Changing a minibinder against an Fe2OG dioxygenase domain-containing protein

The target was an Fe2OG dioxygenase domain-containing protein from rosids: MTRSLGLEDNCFSDLYGNMDIRFNLYPPCPRPDLVLGFKSHSDSSLITHVLQDKEVEGLQFLKGDEWFRAPIVPDALLIIVGDQVEILSNGAFKGAVHQVVIHPDKERISVAAFCYGESYKIEPFERLVDESRPRLYRKMENYGDIFMENYQKGRRTIEEAKIYV

The starting design was an 81-residue minibinder: MTFELVPREDFDYEFEDEDGDRFRVEAVEVWRYYDEENGEEGYVFQVYAEADPDVLDPAELRLRAKEIRRFIRRNPRFPRQ

Structure prediction before any mutation:
């Protein structure tokens, strides 16, 4: 990621010093078509590591207008790009929109490790902003604190960061 | 079949595992449904527990996840499926 953005290799070296780990349980539902286990969102993290259930799929990613299943790879951690990378990269990378569906007969448990930066303030890297690539995101403070309120209102948190042009 | 959102704070609680570690379980959304064909009531929910593990080792995380699931299921407010 760092080199594809033309940045110094150590820009993200402190990621693992500030991490929240959550264990998520989803019970089965006989009508999984009528409800989501977790509504569509992008994470407020820099990067999220996900250990999926050993057997039960449920995680899906939005690409274009279609939802794609995340296949289970045994004992692998799936990497999800969060909103803070979108802001830092001035939109060169997008926070990955994902959702969780429920299995009709089986419960699902997953583990998410949310990696947050040490910085209280998040804004685009200065070298990614110039005449041909204007600043697309405002400087944000407390970005990790506003997810749940936006989630409950059906809004993506990143919309608070975008500069409307 | 109909779904109704129930207050999520009714499902929040704390527990202590066998090693003395404390966990807070929080519900994200809890939906109650009534299956009219079978005359049964059910729940759809997502809950999470925050933990402070030292490492992102898949084998250790899976063992911890099984333990946390067991404690979540002990809460009488989370019906068995």
């Amino acid at each position: 990621m760092t080199r594809s953005l033309g940045l110094e290799d150590n820009c993200f070296s402190d990621l693992y010093g500030n991490m929240d780990i959550r264990f998520n349980l989803y019970p089965p539902c006989p009508r999984p078509d009528l409800v989501l286990g977790f509504k569509s969102h992008s994470d407020s993290s820099l990067i999220t590591h996900v250990l999926q259930d050993k057997e039960v799929e449920g995680l899906q990613f939005l690409k274009g207008d279609e939802w794609f299943r995340a296949p289970i790879v045994p004992d692998a951690l799936l990497i999800i790009v969060g909103d803070q990378v979108e802001i830092l990269s001035n939109g060169a990378f997008k926070g990955a929109v994902h959702q969780v569906v429920i299995h009709p007969d089986k419960e699902r448990i997953s583990v998410a490790a949310f990696c947050y930066g040490e910085s209280y303030k998040i804004e685009p890297f200065e070298r990614l902003v110039d005449e041909s690539r204007p600043r697309l995101y405002r400087k944000m403070e407390n970005y990790g604190d506003i997810f749940m309120e936006n989630y409950q209102k059906g809004r993506r948190t990143i919309e608070e960061a975008k500069i409307y042009v | 079949m109909t779904f109704e959102l129930v207050p999520r704070e009714d499902f929040d609680y704390e527990f202590e595992d066998e090693d003395g570690d404390r966990f807070r379980v929080e519900a994200v959304e809890v939906w109650r449904y009534y299956d009219e064909e079978n005359g049964e009531e059910g729940y759809v929910f997502q809950v999470y527990a925050e933990a402070d593990p030292d490492v992102l080792d898949p084998a250790e995380l899976r063992l911890r996840a099984k333990e946390i699931r067991r404690f979540i299921r002990r809460n009488p407010r989370f019906p068995r499926q």

All structures and outcomes here were estimated by computation, and none was measured.

1. The first round made A49S+A65V in the starting design, the initial parent. Binder A49, on strand 4, had shared a backbone hydrogen bond with target F23, while A65, on the helix, had rested against target F23 and I109. The pair was inferior by the score and was dropped. Both new residues kept those contacts, but binder V47 and R69 left target L25. Branched valine may have crowded the helix face, although serine could also have been responsible.

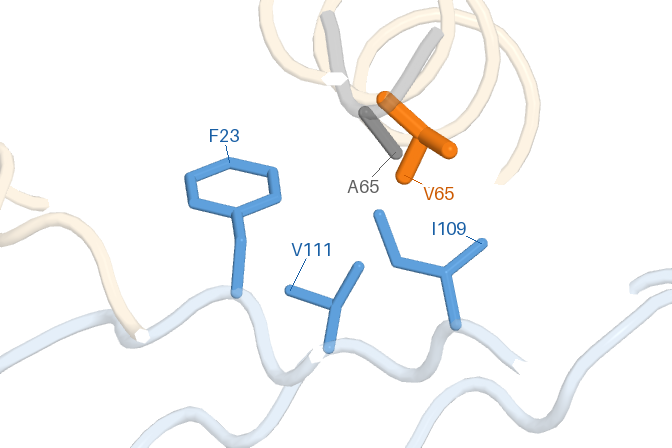
Binder change A65V is shown with the old side chain in gray, the new one in orange, and target F23, I109 and V111 in blue. Only one of the repeated predictions is pictured each time, with dashes for its possible hydrogen bonds; the text follows the consensus of the predictions, so the two can differ.

2. E29V+R62N replaced two charged binder residues. E29, on strand 3, had formed a salt bridge with target K39. Helix residue R62 had formed another with target D75, lain against target L51 and K54, and hydrogen-bonded to the target backbone at Q52. By the score this design was far inferior, so the parent stayed. V29 found no lasting partner and N62 only grazed the target, probably being too short to replace arginine, as well as uncharged.

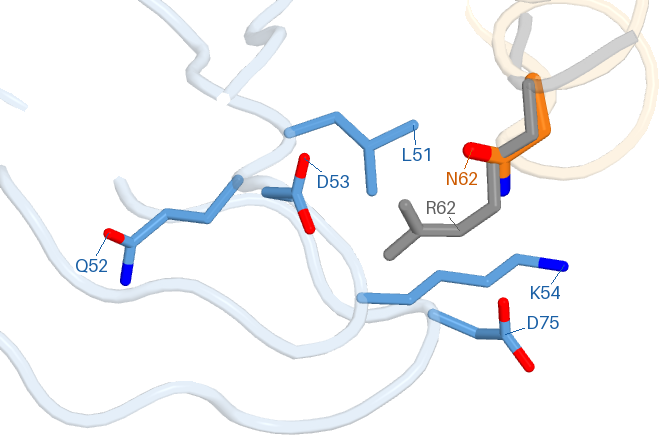
R62N is shown with target L51, Q52, D53, K54 and D75.

3. D52P altered a binder loop residue that had no stable contact with the target. It proved superior by the score and became the parent. Proline only brushed target I21, but the binder shifted: its W31 gained target M148 and Y151, while its E29 lost the salt bridge to target K39. Proline restricts the backbone, so the benefit may have come from loop shape.

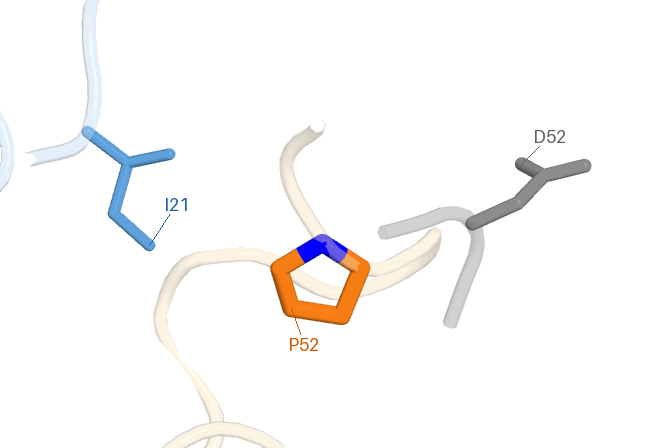
D52P is shown near target I21, with the old binder overlaid on the new pose.

4. P53A changed the next loop residue, which had no lasting target contact in this parent. The result was inferior by the score and was set aside. Alanine met target I21, but the binder moved again and its W31 lost target M148 and Y151. A more flexible loop may have held the previous placement less well.

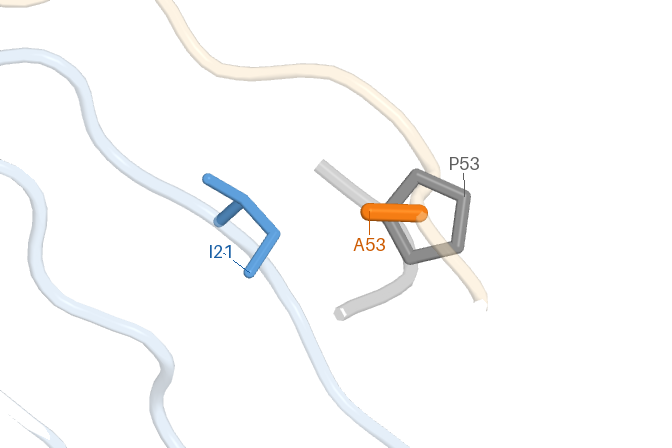
P53A appears beside target I21, with the old binder laid onto the new pose.

5. In A51L+P58V, the binder's loop alanine had touched target I21, and its helix proline had touched target L51 and D75. The score placed the pair as inferior, leaving the parent unchanged. Leucine kept target I21 and valine added target L77, yet binder W31 came away from target M148 and Y151. Losing a proline suited to the start of a helix may have mattered, but the changes were not separated.

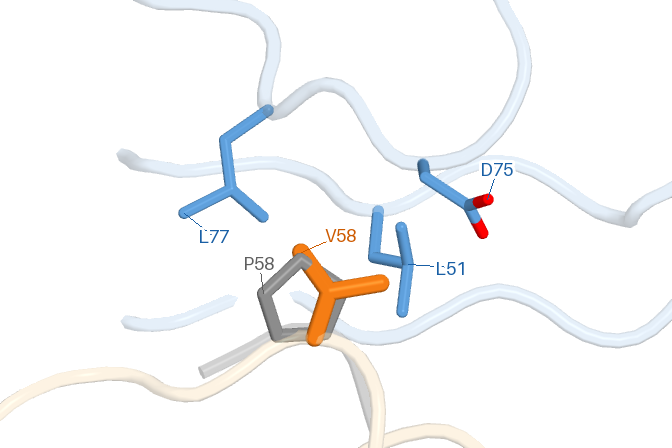
P58V is shown with target L51, D75 and L77.

6. Next came F3Y+A51L. Binder F3, on strand 1, had lain against target K39, and binder A51 against target I21. This design was also inferior by the score and was discarded. Tyrosine settled on target L34 and V35, and leucine added a backbone hydrogen bond to target I21, while binder V55 lost target M19. These contacts did not clearly explain the decline.

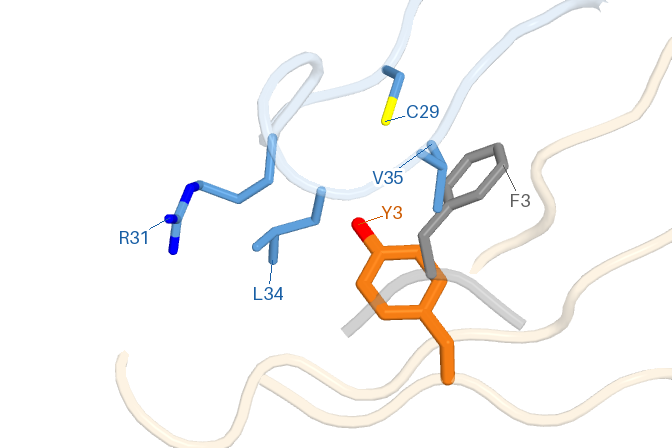
F3Y is shown with target C29, R31, L34 and V35, the old binder overlaid on the new pose.

7. A65Q+E67N changed the binder helix, where A65 had faced target F23 and I109 and E67 had lacked a regular target partner. Inferior by the score, the pair was not kept. Glutamine extended to target V111, asparagine stayed out of the interface, and binder W31 lost target Y151. Together with round 1, this suggested that position 65 had little room for a larger side chain.

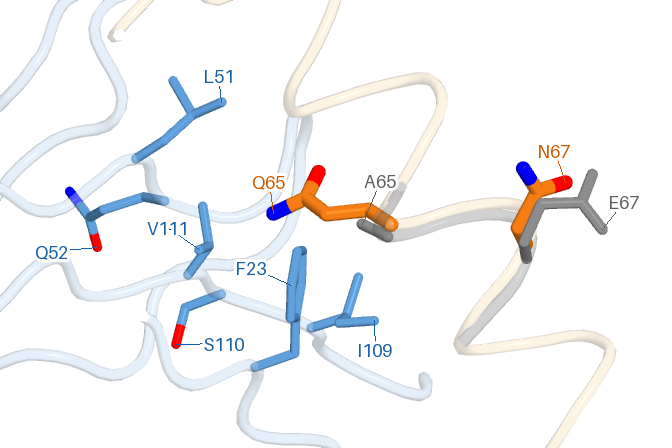
A65Q+E67N is shown with target F23, L51, Q52, I109, S110 and V111.

8. P53A+R64F combined a change at binder P53, still without a stable target contact, with one at helix residue R64, which had leaned on target F23. The combination was superior by the score, and both changes were carried forward. F64 kept the contact with target F23, while A53 only skimmed target M19. Since P53A alone had been inferior on the same parent, the gain pointed to R64F. An aromatic ring probably suited the nonpolar target phenylalanine better than a charged side chain did.

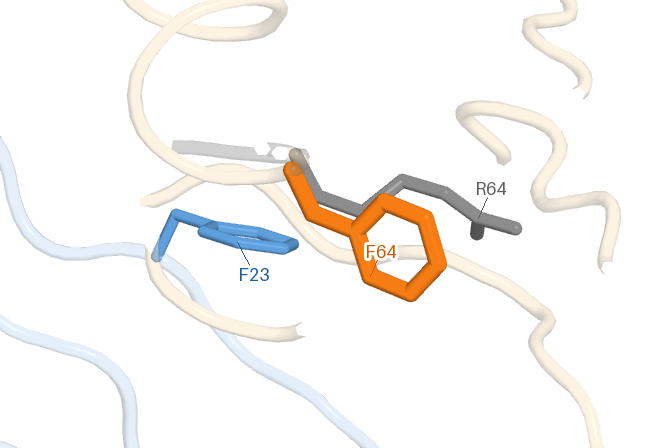
R64F is shown beside target F23.

9. F45R+R73Y followed. Binder F45, on strand 4, had covered target L25 and P27 and shared a backbone hydrogen bond with that leucine. Helix residue R73 had formed a salt bridge with target E107. The outcome was far inferior by the score, and the parent stood. The binder shifted, leaving R45 with only glancing contacts and no backbone bond, while Y73 touched target L25 and hydrogen-bonded to target E107. Placing a charge on a nonpolar patch was a plausible cause, though neither change was tested alone.

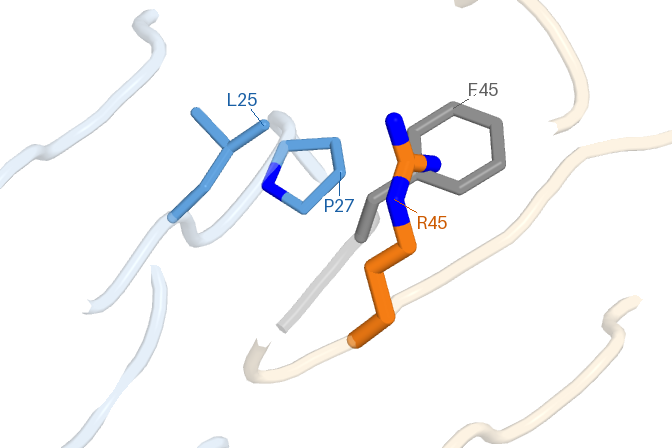
F45R appears with target L25 and P27, the old binder laid onto the new pose.

10. F3Y+R73H revisited binder F3, by then only brushing target Q152, and binder R73, still paired with target E107. By the score the pair was superior, and it became the parent. Y3 rested on target M148, H73 hydrogen-bonded to target E107, and binder R69 gained a salt bridge to target D53. Either the added packing or the rearranged polar contacts could have helped.

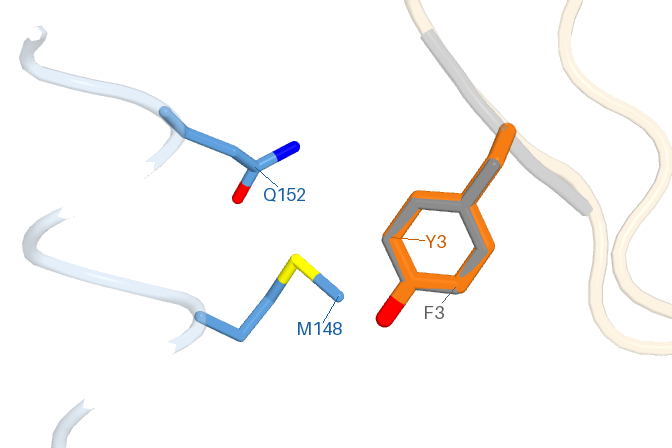
F3Y is shown with target M148 and Q152.

11. A51L+A65Q enlarged two binder alanines, the first lightly touching target I21 and the second seated on target F23 and I109. It came out inferior by the score and was dropped. Leucine made fuller contact with target I21, and glutamine reached target V111 and hydrogen-bonded to the backbone of target L51. However, binder W31 lost target M148 and Y151, and binder E37 lost its salt bridge to target R31. The added bulk may have disturbed distant contacts.

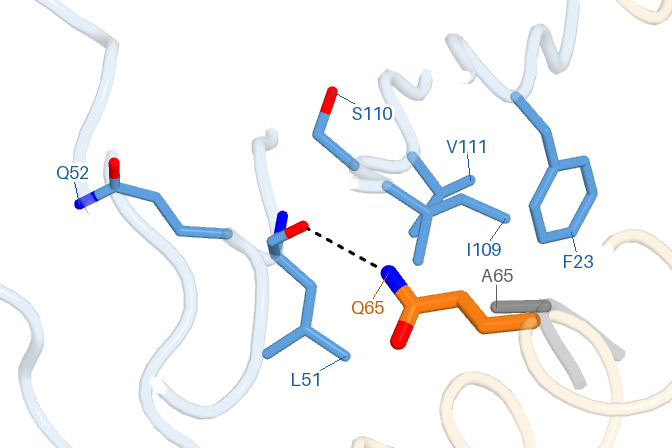
A65Q is shown among target F23, L51, Q52, I109, S110 and V111.

12. L56K replaced a binder loop leucine that had nestled against target M19, H49 and L77. This single change was far inferior by the score and was rejected. Lysine lost target M19 and scarcely reached the other two, and the contacts of binder W31 and E37 were lost as in round 11. The largely nonpolar site probably could not compensate for burying a charge.

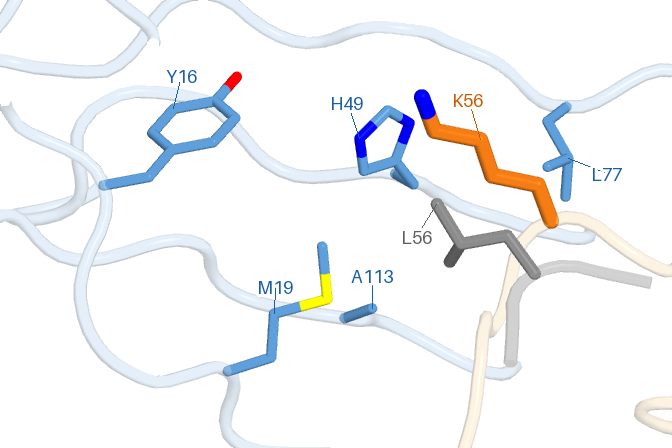
L56K is shown with target Y16, M19, H49, L77 and A113.

13. In Y43I+I68T, binder Y43 on strand 4 had grazed target P27, and helix residue I68 had contacted target F23 and I109. The design was about level by the score, so the parent was retained. I43 sat more fully on target P27, whereas T68 kept target F23 but lost target I109. A gain on the strand may have offset a loss on the helix, or both may have mattered little.

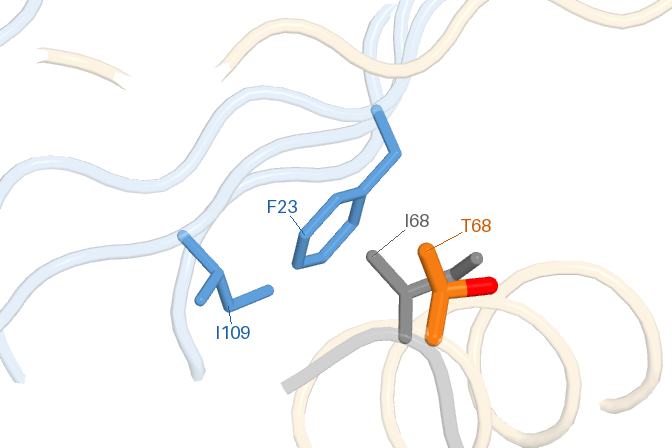
I68T is shown beside target F23 and I109.

14. A53L+D54G changed the binder loop, where A53 had no persistent target contact and D54 had only skimmed target Y16 and M19. The score was essentially unchanged, and neither change was kept. L53 found no partner and G54 merely brushed target M19, suggesting that these side chains contributed little to the interface.

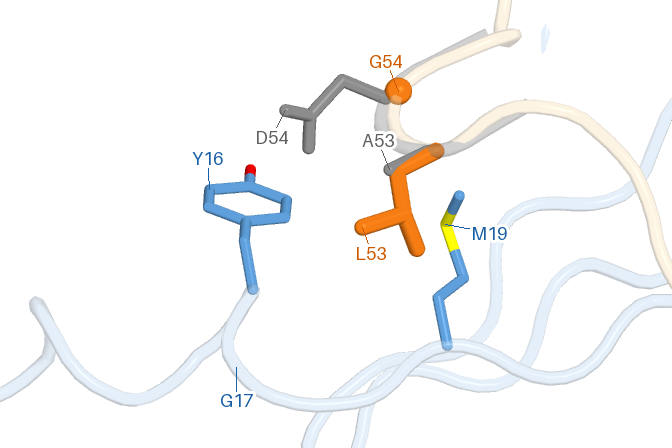
A53L+D54G is shown near target Y16, G17 and M19.

15. V44W enlarged a residue on binder strand 4 that had touched target Y26. By the score it was comparable to the parent, which stayed. Tryptophan spread across target Y26, V35, G37 and I102 and hydrogen-bonded to that glycine's backbone. Meanwhile binder Y33 lost target I102 and binder W31 lost target Y151, so the large ring seemed to trade old contacts for new ones.

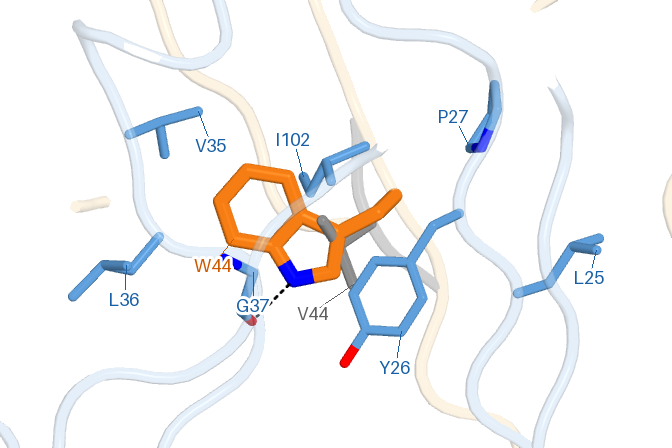
V44W is shown with target residues including Y26, V35, G37 and I102.

16. M1F changed the binder's first residue, which had lightly touched target V35, L36 and G37. The variant was inferior by the score and was not adopted. Phenylalanine lay against target V35 and other contacts appeared, but binder E37 lost its salt bridge to target R31. That loss may have outweighed the added packing.

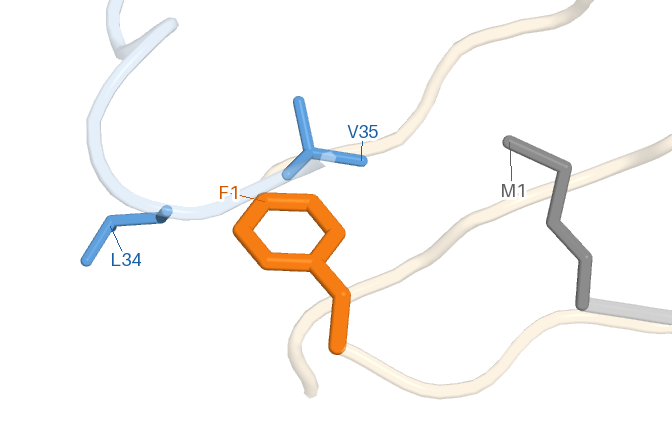
M1F appears with target L34 and V35, the old binder overlaid on the new pose.

17. A51L was made alone, at the binder alanine that had grazed target I21. It was roughly equal by the score, and the parent remained. Leucine made closer contact with target I21 to no evident benefit. Because round 11 had used the same parent, its decline was most likely due to A65Q, alone or in combination with the leucine.

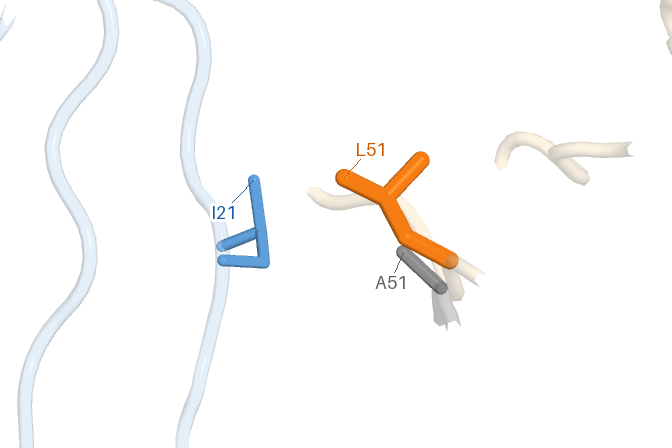
A51L is shown beside target I21.

The best design came from round 10, carried F3Y+D52P+P53A+R64F+R73H, and was far superior to the start by the score: MTYELVPREDFDYEFEDEDGDRFRVEAVEVWRYYDEENGEEGYVFQVYAEAPADVLDPAELRLFAKEIRRFIHRNPRFPRQ

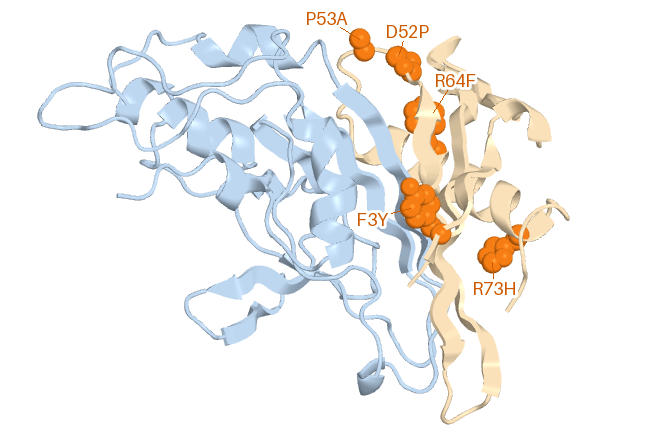
The whole final complex is shown with the target in pale blue, the binder in pale orange, and side chains that differ from the start as orange spheres.

Its confidently predicted interface paired the backbones of binder F45, V47 and A49 with target L25, F23 and I21, respectively. At the start, binder V47, A49 and A51 had held those partners, so the strand pairing had slid by two residues.

The predictions favored nonpolar side chains around this paired strand: binder F45 over target L25 and P27, binder L56 against target M19, H49 and L77, and an aromatic F64 on target F23, with a small alanine beside it at binder position 65. Proline was favored at binder position 52. At the polar edge, the favored design kept long, positive side chains, with binder R62 reaching target D75 and binder R69 reaching target D53 and E107. Its aromatic Y3 and W31 lay on target M148, although W31 could lose that contact without a clear penalty.

The predictions argued most directly against lysine at binder position 56. Paired changes also cautioned against a charge at binder position 45, a short neutral residue at 62 and added bulk at 65. Larger side chains at binder positions 1, 44 and 51 added local contact without improving the design.